A minibinder for a four-helix bundle protein from Flavobacteriaceae

A tyrosine stands near the C-terminal end of the target, a four-helix bundle protein from Flavobacteriaceae, offering a broad ring to pack against and a hydroxyl for hydrogen bonding. Together with its neighbours and the target's N-terminal segment, it forms the site for a series of variants of a 78-residue helical minibinder. All structures and outcomes described here are computed predictions, not measurements.

The target sequence is: MEYKELEVWKKSRILVNKLYEITKTFLKDELYGLTNQMRRSAISIPSNIAEGCGRRTSADTLQFLHISRGSLYELETQSYLALDQNYFEIKQHQILLAQILKCKKLLNGFINYYKNL

The starting binder is: GEEELIERARAFAANYEDWSPEDLEDLIRLIQQIKAIAQELRAEYLREAGLSGEERAAAEAQIAREDRLHDLMLEELQ

Predicted structure:
Amino acid sequence: MEYKELEVWKKSRILVNKLYEITKTFLKDELYGLTNQMRRSAISIPSNIAEGCGRRTSADTLQFLHISRGSLYELETQSYLALDQNYFEIKQHQILLAQILKCKKLLNGFINYYKNL
Amino acid sequence: GEEELIERARAFAANYEDWSPEDLEDLIRLIQQIKAIAQELRAEYLREAGLSGEERAAAEAQIAREDRLHDLMLEELQ
Repeated sequence: MEYKELEVWKKSRILVNKLYEITKTFLKDELYGLTNQMRRSAISIPSNIAEGCGRRTSADTLQFLHISRGSLYELETQSYLALDQNYFEIKQHQILLAQILKCKKLLNGFINYYKNL
Repeated sequence: GEEELIERARAFAANYEDWSPEDLEDLIRLIQQIKAIAQELRAEYLREAGLSGEERAAAEAQIAREDRLHDLMLEELQ
């Protein structure tokens, strides 16, 4: 099974695509600031899921899944900071949070699966 | 033994009792997919590790326990 078929990887890929589309409208001065940080956090999520899938032990896999979850929380936080600066329309922010929630649920399920092995 | 694995599978599944049917289907699909990845990594490990007879038997026993727990987890979710 290829990691690209995993539901959590697919949903995190969608999250990255949504983030890039939304952040195109952010203030241009943020391109090397908040926009850059949010895009890096978003990319880290599927990247660390994929890296965990290449590891030989459950402990190594979990290490990367925890990094991915940390990046998801980082992105969520940054999205509220961007909202505070009025960079998001409220509806856009709600859409992003819904996708973040979908990723959180599956990522926690993935982590819990390995913790119970 | 078997009772322990059943209890662990039930405890795992209990975390998801309040999930929507859509979210639960996504989780079930994810867990099914994880087994396929794990099987490939296990086969590679057994080929490459140079295990003694005793080490190999222990690894195979652990794999069998994990496969059984995996199947039980899916049964409890469905």

The tyrosine is Y113, and the binder meets it with F12 from helix 1, I31 and I34 from helix 2, and H70 and M73 from helix 3. Helix 2 also covers the target's nonpolar L6, V8, L106 and F110, and forms salt bridges with nearby charged residues. Each round makes one mutation in the best design so far and is judged against that design.

The first round, L69E in helix 3, scores far below the starting design. The leucine rests against target L117, whereas the glutamate gives up that contact and only grazes target N116. A carboxylate is probably a poor partner for this nonpolar spot.

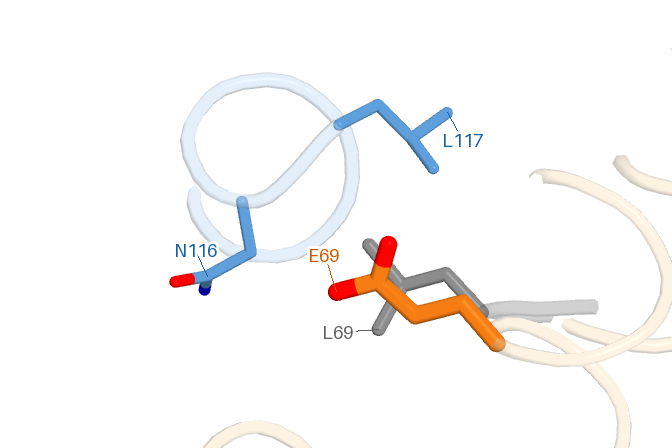
L69E beside target N116 and L117, with the old side chain in gray, the new one in orange and target residues in blue. Each close-up shows one of several predicted models, with close polar atoms joined by dashes; only those that persist from model to model count as bonds in the text.

With M73E, one turn along the same helix, predicted affinity falls steeply. The methionine lies against target Y113 and N116, but the mutant binder cannot be placed reliably, so there are no new contacts to compare. The cost of burying a charge beside the ring is a plausible cause.

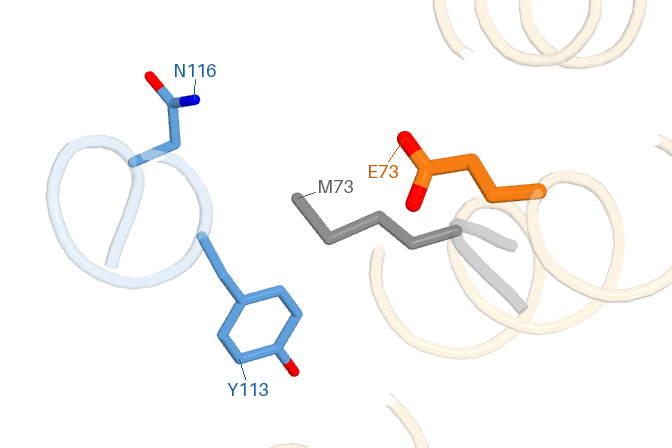
M73E with target Y113 and N116.

Round three, F12K in helix 1, scores far below the start. The phenylalanine spans target N112, Y113 and N116, and the lysine trades this packing for a hydrogen bond to the backbone of target K115. Binder L69 and M73 also lose hold of target L117 and N116, respectively, which suggests that the disturbance spreads to helix 3.

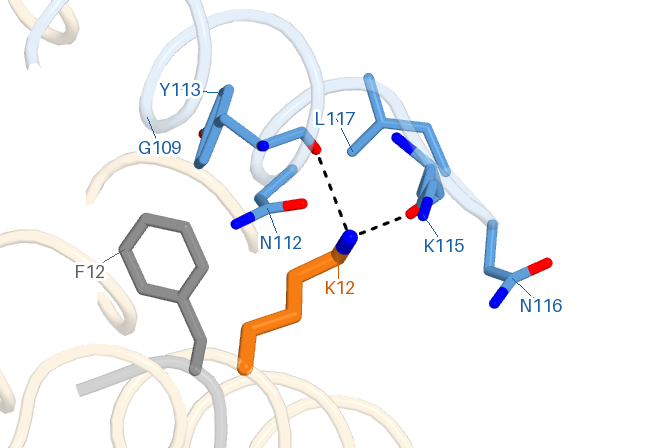
F12K among target N112, Y113, K115 and N116.

Q33L, in the middle of helix 2, brings a large fall in predicted affinity. Leucine still touches target M1 and L6, but it cannot reproduce the glutamine's hydrogen bonds to the backbone of target E5 and E7. Those backbone groups are probably left covered without a polar partner.

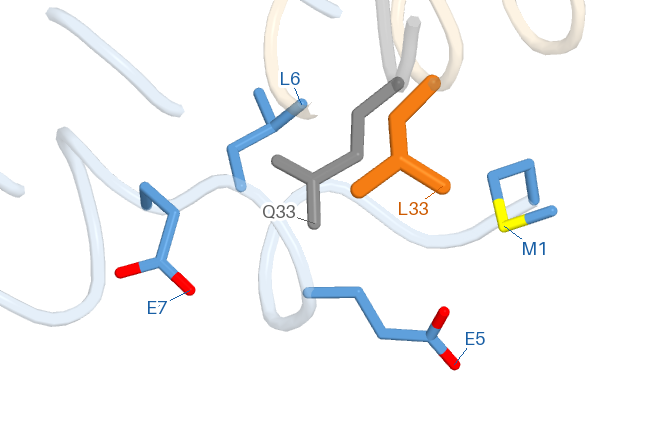
Q33L with target M1, E5, L6 and E7.

Next comes D26W, earlier in helix 2, which scores far below the starting design. The aspartate forms a salt bridge with target K11, although it sits near the like charge of target E7. Tryptophan lies against both and keeps the contact with target L106, but the added surface apparently cannot replace the ion pair.

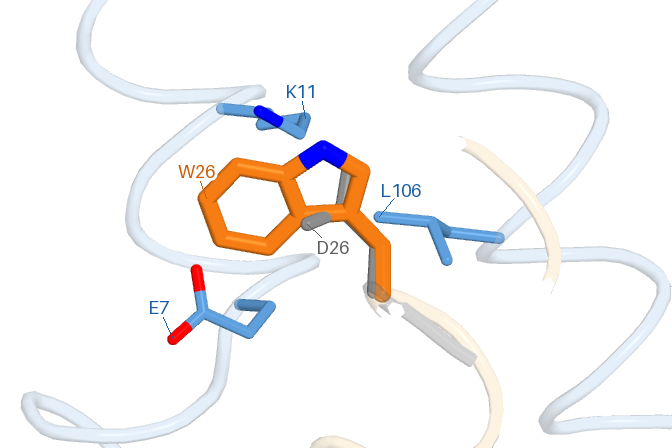
D26W with target E7, K11 and L106.

Round six tries F12I, and predicted affinity falls sharply. Isoleucine keeps the contact with target N116 but not those with N112 and Y113, and binder M73 parts from target N116. Nonpolar character alone seems insufficient here, perhaps because a branched chain cannot lie flat as a ring does.

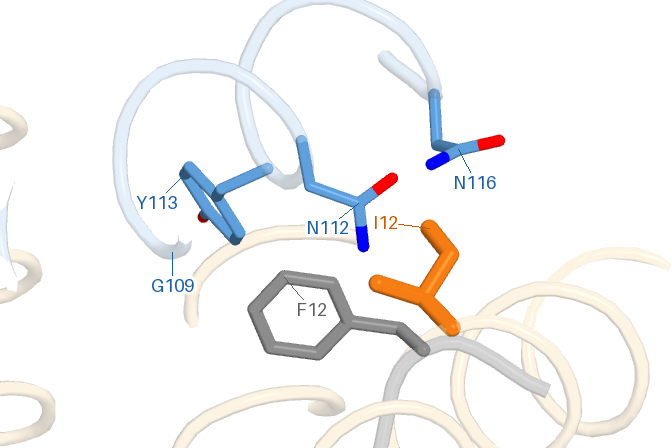
F12I with target G109, N112, Y113 and N116.

The helix 2 mutation L30F scores far below the start. Leucine nestles among target L6, V8, L106 and F110, while the larger phenylalanine meets only L6 and F110. The rigid ring likely fits this hollow less well.

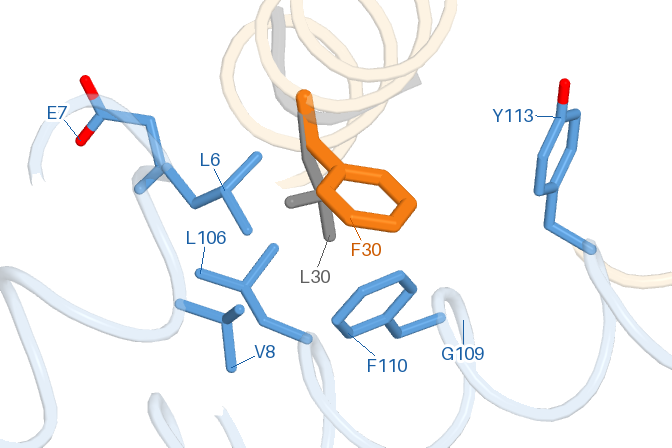
L30F among target L6, V8, L106 and F110.

With H70T in helix 3, predicted affinity rises, and the mutant becomes the best design so far. Threonine keeps the histidine's hydrogen bond to target Y113 and also packs against that residue. Elsewhere, binder Y45 replaces E48 as the partner of target R56, and binder L30 loses touch with target F110. The gain may come from a compact side chain that offers the tyrosine both a hydroxyl and a methyl group.

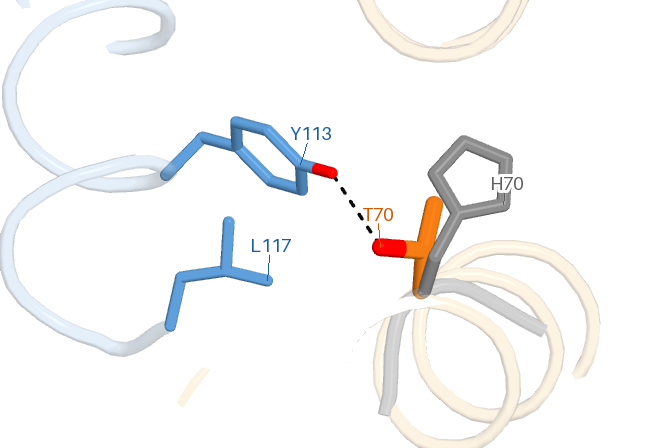
H70T with target Y113 and L117.

Round nine adds R42N in helix 2 and scores level with the H70T design, so the arginine stays. It has no lasting contact with the target, and the asparagine merely brushes target R56. Little seems to be at stake at this peripheral position.

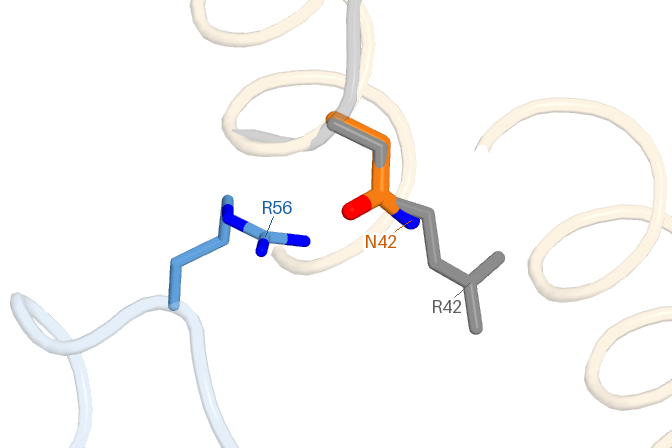
R42N near target R56.

I34A, in helix 2, scores above the H70T design and is carried forward. Isoleucine contacts target F110, Y113 and Y114, whereas alanine reaches only F110. Binder E66 leaves target L117, but binder Y16, D26 and L27 gain packing against target G109, K11 and L106, respectively. Removing bulk may let the binder settle closer along the site.

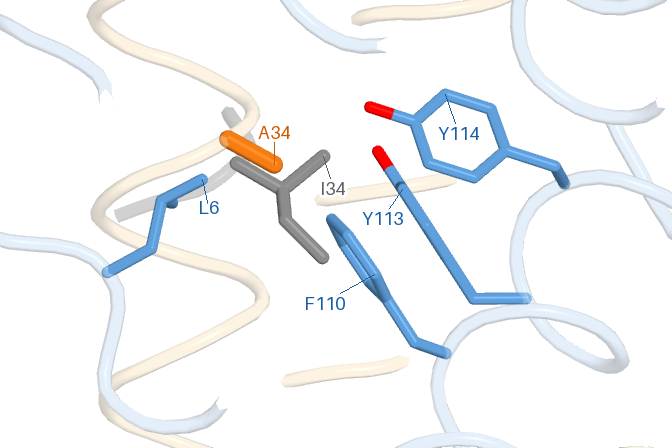
I34A with target L6, F110, Y113 and Y114.

Predicted affinity holds steady when I37L is added to H70T+I34A, and the mutation is not kept. Both isomers reach target M1 from helix 2, but leucine exchanges target E2 and L6 for C53, and some contacts elsewhere lapse. This position appears to accept either shape.

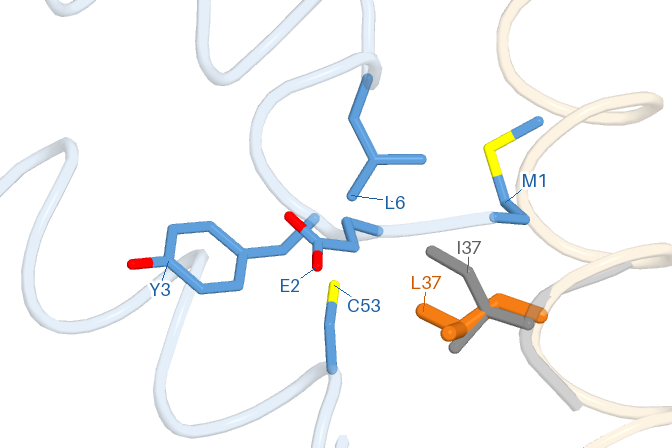
I37L with target M1, E2, L6 and C53.

Round twelve, D23E near the start of helix 2, scores about the same as the best design so far and is set aside. Either acid lies against target K105 and forms a salt bridge with it. The flexible lysine presumably accommodates the extra methylene.

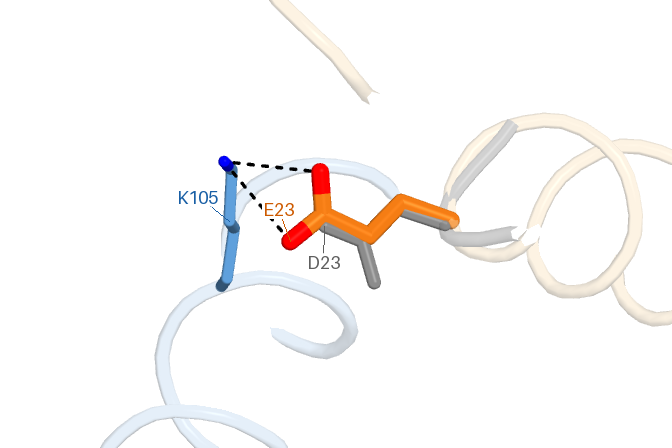
D23E with target K105.

R29K, also in helix 2, leaves predicted affinity essentially unchanged, and the arginine is retained. Lysine still rests against target E7 but no longer forms the salt bridge. That ion pair seems to contribute little, as is common where water competes for the charges.

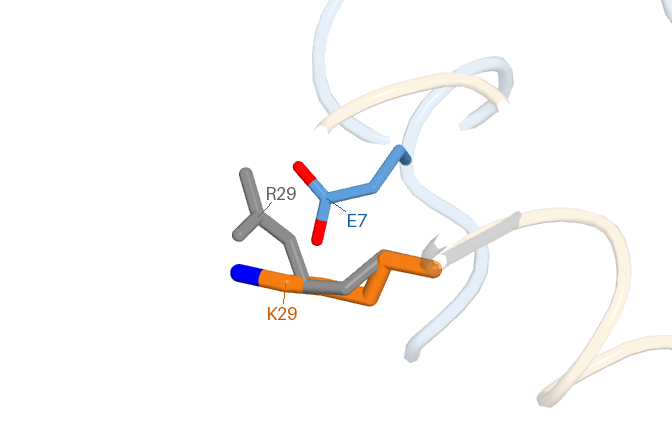
R29K with target E7.

M73H scores below the best design so far. Histidine stays against target Y113 but loses N116, as does binder F12, and new hydrogen bonds elsewhere do not compensate. Taken with the glutamate result, this suggests a preference for a flexible, nonpolar side chain.

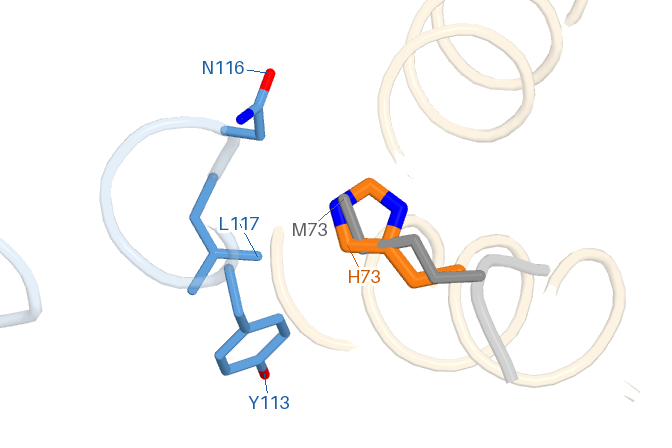
M73H with target Y113, N116 and L117.

In round fifteen, A34K, predicted affinity falls. Lysine keeps the contact with target F110 and adds packing and a hydrogen bond to target Y114, yet binder F12, D23 and L41 each lose packing. Like the original isoleucine, the larger side chain may prop the surfaces apart, here with the added cost of a partly buried charge.

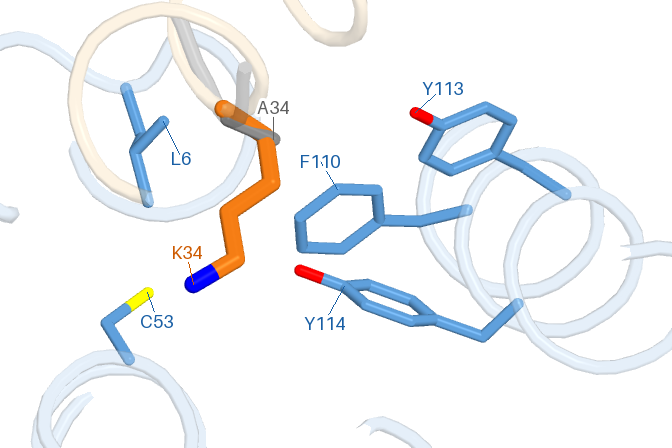
A34K with target F110, Y113 and Y114.

F12H scores on a par with the best design so far and is not adopted. Of the phenylalanine's target partners, histidine keeps only N116, and the hydrogen bond from binder Y16 shifts from target N112 to the backbone of G109. Isoleucine also keeps only N116, so these contacts do not explain the difference. A flat ring may be what matters, although histidine is tested with H70T+I34A present and the other replacements are not.

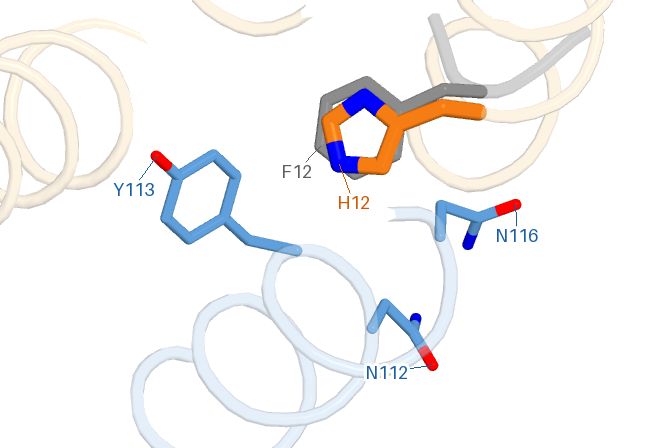
F12H with target N112, Y113 and N116.

The best design overall is H70T+I34A, which scores far above the start and has a confidently predicted interface.

Its sequence is: GEEELIERARAFAANYEDWSPEDLEDLIRLIQQAKAIAQELRAEYLREAGLSGEERAAAEAQIAREDRLTDLMLEELQ

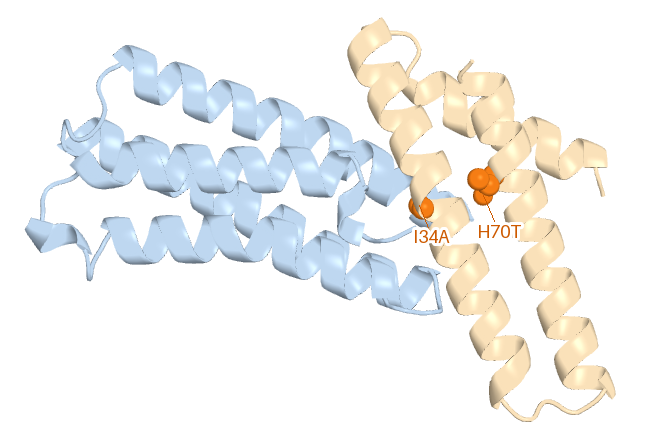
The whole final complex, with the target in pale blue, the binder in pale orange and the side chains of binder A34 and T70 as orange spheres.

The predictions favor a binder that fits closely around target Y113, with a small hydrogen-bonding threonine at position 70, methionine at 73, a flat ring at 12, and leucine at 69 to cover target L117. Along helix 2, they favor leucine at 30 in the nonpolar hollow, alanine at 34 against target F110, glutamine at 33 to bond with the target backbone, and aspartate at 26 opposite target K11. Binder positions 23, 29, 37 and 42 tolerate the replacements tried. The changes predicted to weaken binding are an acid at 69, a charged or polar side chain at 73, lysine or isoleucine at 12, extra bulk at 30 or 34, and nonpolar replacements for the polar groups at 26 and 33.